Shaping a minibinder against a STAS/SEC14 domain protein

The target is a STAS/SEC14 domain-containing protein from Gammaproteobacteria: MQTLEGESMFTVKQVGDNRLEVHLIGSVNRSEMDTALDVLIRASETMEQGTMLYIVKDFAVPELPALVSEIAKIPALLRAMHSFERIAVVADEAWVRKVSEIKGALMPSLEIKAFTPAEVEIAEQWLDALPIAS

The starting design is a 74-residue minibinder: NKKEEAEEKFIEKMIKAAEKRQKKVRKLQEEEKKLKESGKGGEEELKKIKKAIPNEIMKYFDDSDPIIADYLNQ

This is the structural model for those sequences.
Amino acid sequence: MQTLEGESMFTVKQVGDNRLEVHLIGSVNRSEMDTALDVLIRASETMEQGTMLYIVKDFAVPELPALVSEIAKIPALLRAMHSFERIAVVADEAWVRKVSEIKGALMPSLEIKAFTPAEVEIAEQWLDALPIAS
Amino acid sequence: NKKEEAEEKFIEKMIKAAEKRQKKVRKLQEEEKKLKESGKGGEEELKKIKKAIPNEIMKYFDDSDPIIADYLNQ
């Protein structure tokens, strides 16, 4: 098998003033985790009412060093989430979608909604539908 | 002080919960890989493993969600 499950990836890109696009594919290593999470935290510092399109594919539990690195950043990530109003999670596996919506319940000011890959355009429309009353 | 102590304790609890589940999931993933490489070794066994992996990951979130909720209320 070529790298068997293909390549792993965790990237964060700012694609608009208040939009991040995040891809998480496969089992992320420590370097990928550190880089992506730091980009996310830093990008959030300049956002107000931000939105995120979070694409998950072929999810696999990270190696332990990467997971420890992620956990160490969770306090900063929780603070960063206050800059966001909506996160659309696009995932091919139903259990991933279910977990994402359960996690949203932990942060009442943040709406998290899950979508299938076929629903990416609907997810983007939902993110674009934020009220701009002020 | 108090904020750094709460953060350190939170991280410690999360690592403990994660380590337990990460080891179980990695073993299941290795077992699944071996079954696929050996051919069609037991359709029923492969189906059990494919169900078990998400179940273990769900248990990690069951363990970690209360820890996160407690931290957010501090």

Two binder helices face a largely hydrophobic site, running from target Val61 to Arg79 and from Trp95 to Met107. Every structure and outcome here is computed, and nothing has been measured. Each round makes substitutions in the current lead, the best binder so far.

We begin with tyrosine in place of Phe61, in the binder's second helix, and predicted binding is equivalent. Both rings rest against target Val99 and Lys103, and the added hydroxyl finds no partner there. Phenylalanine stays.

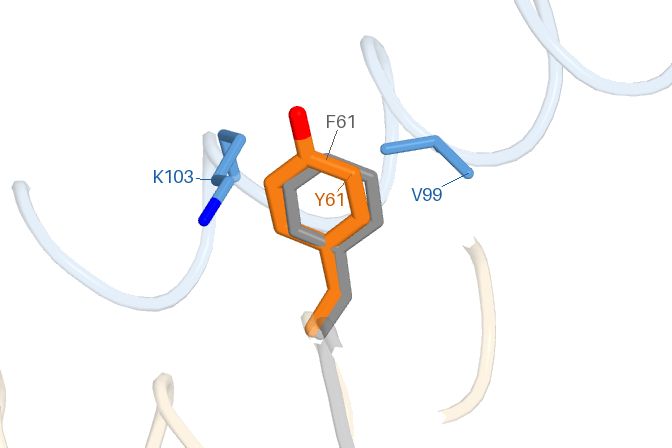
Tyrosine in place of Phe61 by target Val99 and Lys103, with the old side chain gray, the new one orange and target residues blue. Only one of the repeated predictions is pictured each time, with dashes for its possible hydrogen bonds; the description keeps to bonds found in a majority of the models.

With alanine in place of Ile57, in the same helix, predicted binding goes down. Isoleucine touches target Phe59, Val61 and Trp95, while alanine holds none of them, and binder Gln22 and Val25 also lose contacts. In this setting the methyl group seems to leave a gap, and the substitution is dropped.

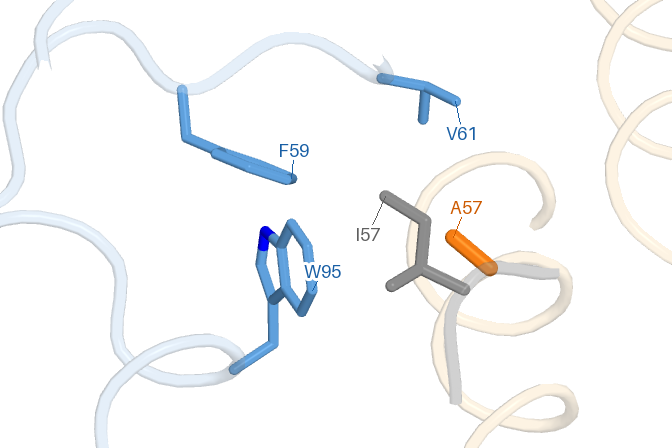
Alanine in place of Ile57, near target Phe59, Val61 and Trp95.

Tryptophan in place of Ile11, in the first helix, is expected to strongly disfavour binding. Isoleucine sits against target Ala72 and Pro75, but the variant cannot be placed reliably. The double ring is probably too bulky, so isoleucine remains.

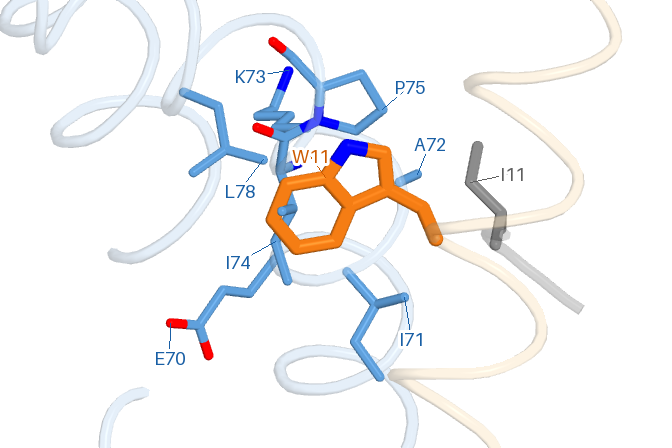
Tryptophan in place of Ile11, overlaid on the earlier pose near target Ile71, Ala72 and Pro75.

Next come aspartate in place of Glu7, histidine in place of Lys33 and valine in place of Ile57. Modelled binding is judged about equal. Aspartate keeps the contact with target Pro75 and the salt bridge to Arg79, histidine lets go of target Leu4, and valine retains only Trp95. The lead is unchanged.

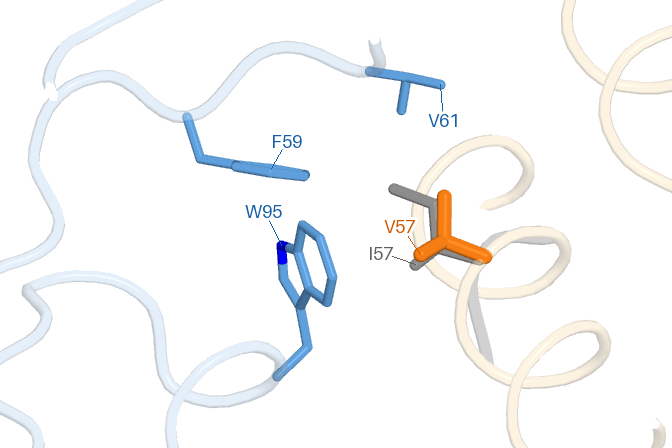
Valine in place of Ile57, near target Phe59, Val61 and Trp95.

Histidine in place of Phe61 gives a stronger predicted binder. It still lies against target Val99 and Lys103, and adds a hydrogen bond to the lysine. That bond, absent with phenylalanine and tyrosine, is the likely gain. Binder Met58 also meets target Lys98, but it did so with tyrosine too. This becomes the current lead.

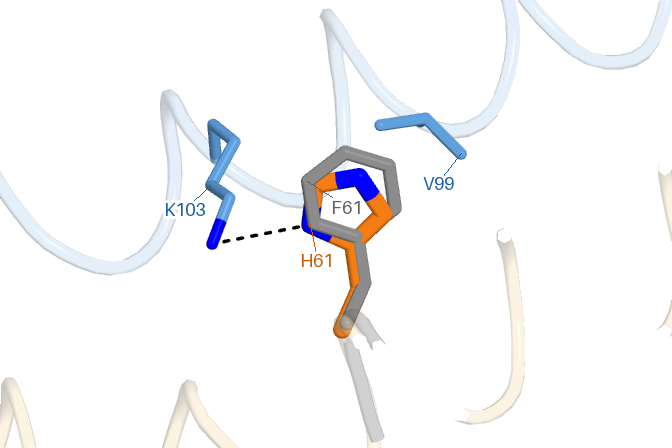
Histidine in place of Phe61, beside target Val99 and Lys103.

With leucine in place of Pro54, in the second helix, predicted binding stays put. Either residue offers a nonpolar surface to target Trp95, and proline is retained.

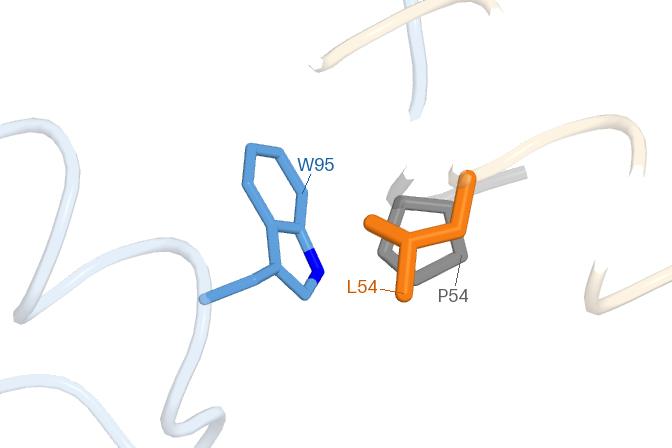
Leucine in place of Pro54, beside target Trp95.

Glycine in place of Glu7 is expected to disfavour the interaction. The first helix loses its salt bridge to target Arg79 and this position's contact with Pro75. Aspartate preserved both, suggesting that an acid is useful here, though glycine may also loosen the helix. Glutamate stays.

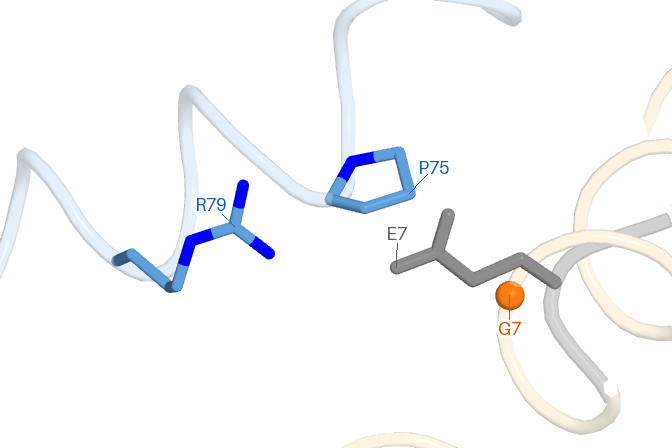
Glycine in place of Glu7, near target Pro75 and Arg79.

Tyrosine in place of Phe10, in the first helix, is judged far worse for predicted binding. Phenylalanine covers target Ile74 and Pro75, whereas tyrosine moves to Ile71 and hydrogen-bonds to its backbone. Binder Glu7 loses its contacts, and Ile11 leaves target Ala72. Accommodating the hydroxyl apparently costs more than the new bond returns, and it is discarded.

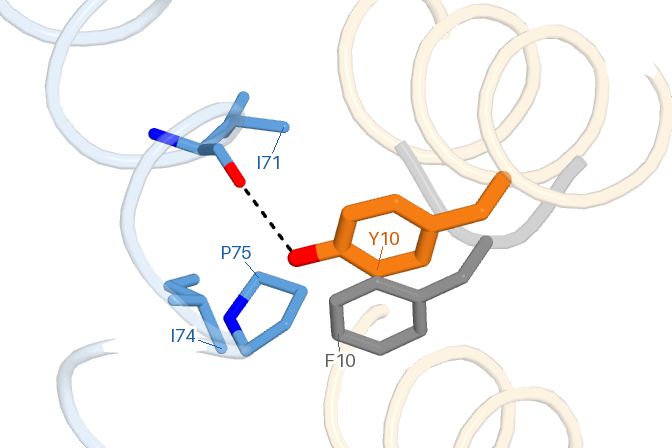
Tyrosine in place of Phe10, near target Ile71, Ile74 and Pro75.

Glutamine in place of Met58, in the second helix, makes a weaker predicted binder. Methionine lies along target Lys98, while glutamine only grazes Val99. A polar amide probably suits these hydrocarbon surfaces less well, so methionine is kept.

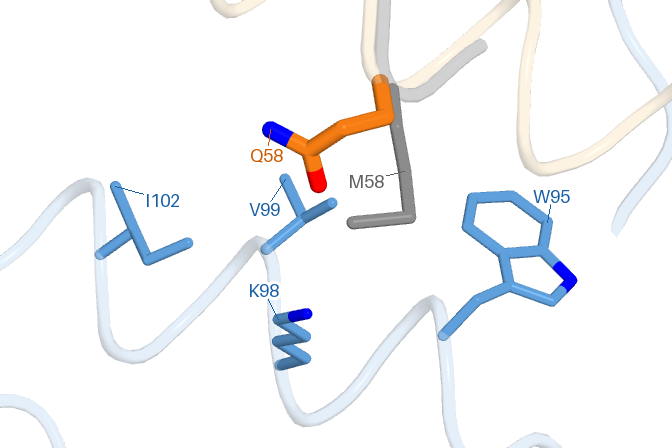
Glutamine in place of Met58, near target Trp95, Lys98, Val99 and Ile102.

With lysine in place of Glu19, serine in place of Gln22 and isoleucine in place of Pro54, predicted binding goes up. Lysine keeps the contact with target Leu64, serine gives up Leu67, and isoleucine stays on Trp95. Binder Met58 loses target Lys98. These contacts do not explain the gain, and no single substitution can be credited. All three enter the current lead.

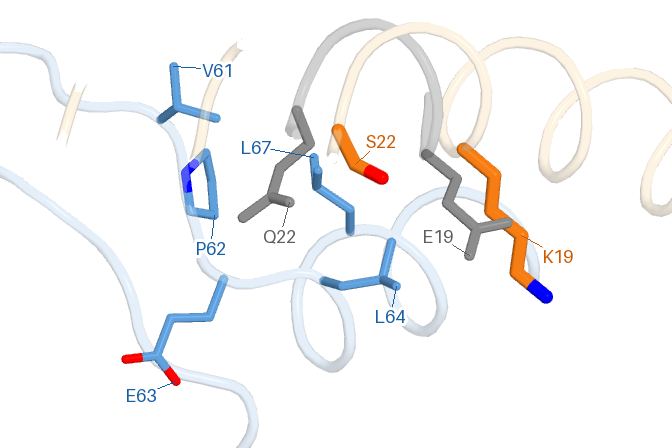
Serine in place of Gln22 and lysine in place of Glu19, near target Val61, Glu63, Leu64 and Leu67.

Glutamine in place of Met14, in the first helix, is expected to strongly disfavour binding. Methionine rests on target Ile71, and the variant has no dependable pose. The two side chains are similar in length, so polarity is the likelier problem. Methionine remains.

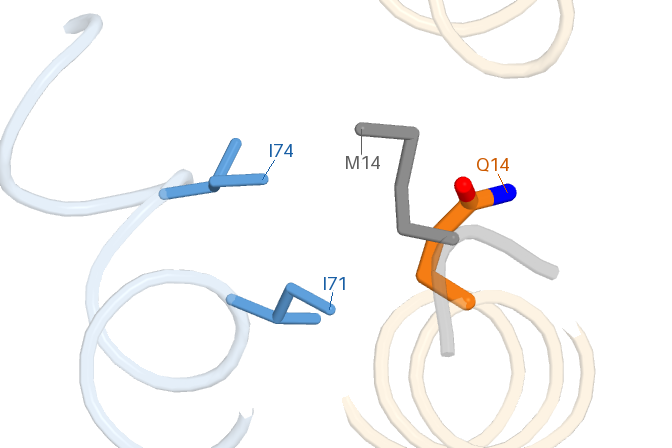
Glutamine in place of Met14, near target Ile71 and Ile74.

The following round puts leucine in place of Ile15, leucine in place of Ile54 and tyrosine in place of Leu72. Modelled binding is judged worse. The new leucines keep target Ile71 and Trp95 respectively, and the first adds Val68. Tyrosine extends beyond target Leu78 to His82 and Met107, hydrogen-bonding to His82 and Ser109. Meanwhile, binder Val25 leaves target Val61, and binder His61 stops packing against Lys103. Gains at the edge may come at the expense of fit elsewhere, and none of the three is kept.

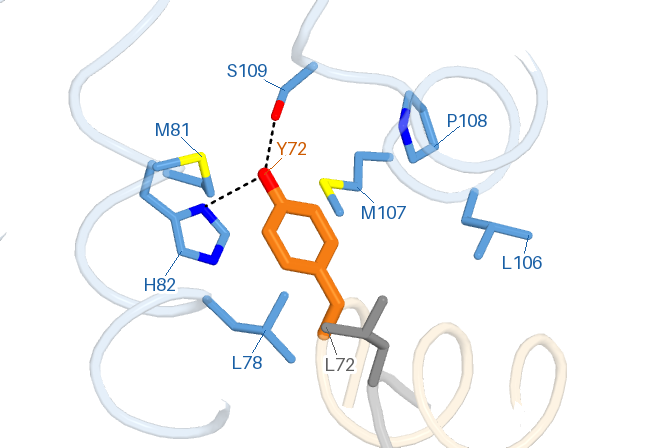
Tyrosine in place of Leu72, near target Leu78, His82, Met107 and Ser109.

Valine in place of Glu7, valine in place of Met14 and glutamate in place of Ser64 together make a far weaker predicted binder. The valines still touch target Pro75 and Ile71 respectively, but the salt bridge to Arg79 is gone. The new glutamate pairs with target Lys103, which evidently does not compensate. The lost bridge and a shorter side chain at 14 are both plausible causes, and the lead stands.

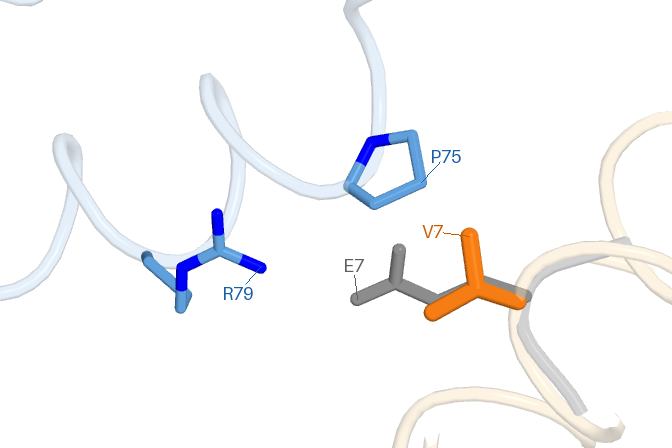
Valine in place of Glu7, near target Pro75 and Arg79.

With phenylalanine in place of Ile11, arginine in place of Lys19 and glutamate in place of Lys50, predicted binding drops sharply. Phenylalanine adds target Ile71 to Ala72 and Pro75, and arginine stays on Leu64. Reversing the charge at 50 breaks a salt bridge to target Glu93, and binder Asp65 loses target Leu106. Crowding at 11 would echo the tryptophan result, but the charge reversal could also be responsible. All three are dropped.

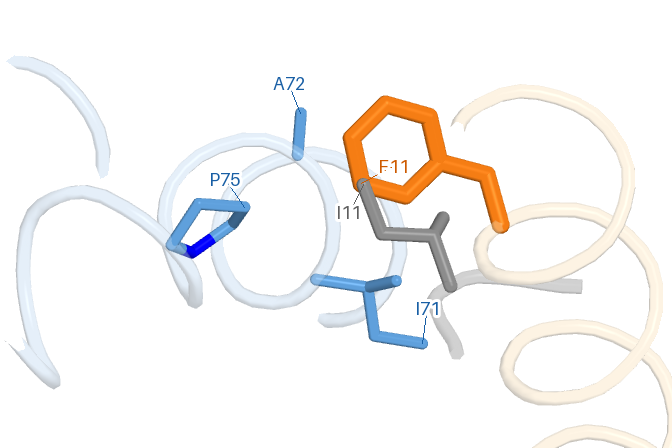
Phenylalanine in place of Ile11, near target Ile71, Ala72 and Pro75.

Alanine in place of Ile57 returns, and is now expected to favour binding. Isoleucine touches target Val61 and Trp95, and this time alanine holds on to Trp95. Binder Met58 shifts from target Val99 to Trp95, and binder Ser22 reaches Leu64, though Ile11 and His61 lose some packing. The lead has changed at 19, 22, 54 and 61 since the earlier attempt, and those changes may let the helices settle around a smaller residue. Alanine joins the current lead.

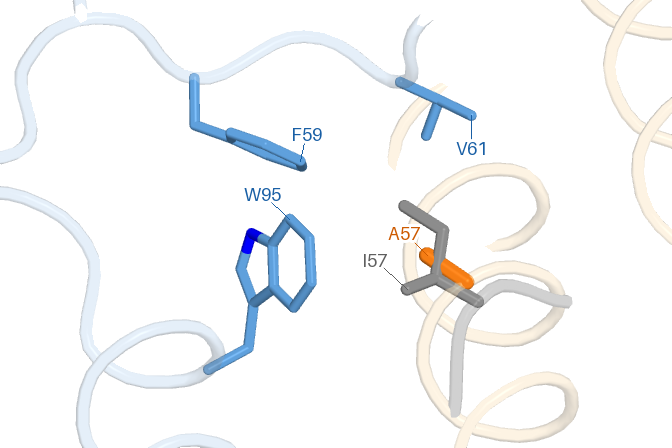
Alanine in place of Ile57, near target Phe59, Val61 and Trp95.

Histidine in place of Ile15, aspartate in place of Lys19 and phenylalanine in place of Leu72 are judged worse for modelled binding. Histidine keeps target Ile71, aspartate loses Leu64, and phenylalanine spreads from Leu78 to His82 and Met107. Despite some new contacts elsewhere, binder Met14, Val25 and Ala57 all lose their partners. As with tyrosine, a ring at 72 accompanies losses across the interface, though neither was tested alone. The lead is unchanged.

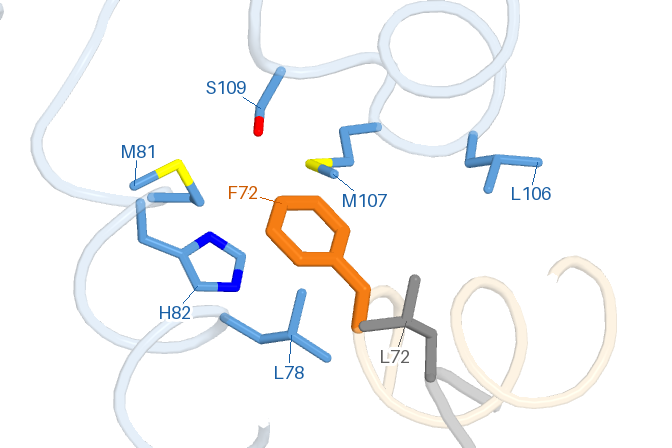
Phenylalanine in place of Leu72, near target Leu78, His82 and Met107.

Glutamine in place of Met14, tried on the updated lead, again gives a far weaker predicted binder. With methionine no longer against target Ile71, no reliable pose emerges, which strengthens the case for a nonpolar side chain. Methionine stays.

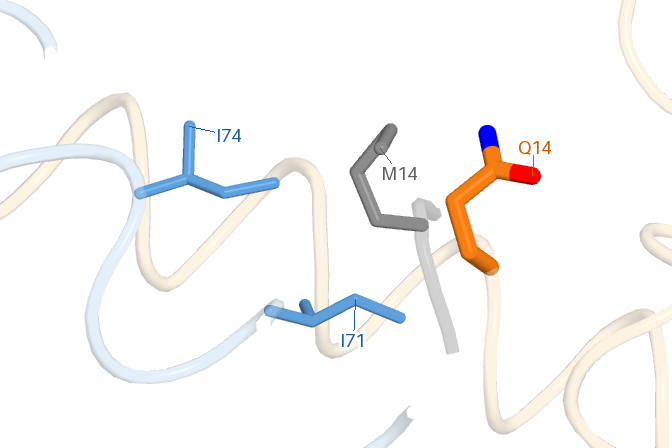
Glutamine in place of Met14, overlaid on the earlier pose near target Ile71 and Ile74.

The best design carries Lys19, Ser22, Ile54, Ala57 and His61. It has a confidently modelled interface and is predicted to bind far better than the start: NKKEEAEEKFIEKMIKAAKKRSKKVRKLQEEEKKLKESGKGGEEELKKIKKAIINEAMKYHDDSDPIIADYLNQ

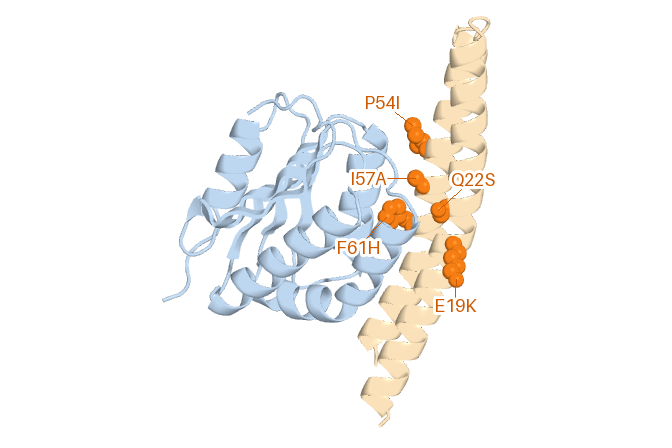
The final complex, with the target pale blue, the binder pale orange and side chains that differ from the start as orange spheres.

For this target, the predictions favour a closely fitted nonpolar face on the first helix: binder Phe10 on target Ile74 and Pro75, binder Met14 on target Ile71, and isoleucine at 11. Beside these, they favour an acid at 7 to pair with target Arg79. On the second helix, they favour nonpolar residues at 54, 57 and 58 around target Trp95, with the best size at 57 depending on the rest of the design, and histidine at 61 to hydrogen-bond with target Lys103. Binder Asp65 also pairs with that lysine, while binder Ile68, Tyr71 and Leu72 cover target Leu106, Pro75 and Leu78.

The predictions argue against a hydroxyl on the ring at 10, tryptophan at 11, glutamine at 14 or 58, and glycine at 7. Rings at 72 and an acid at 50 are more tentative warnings, since they appear only alongside other substitutions.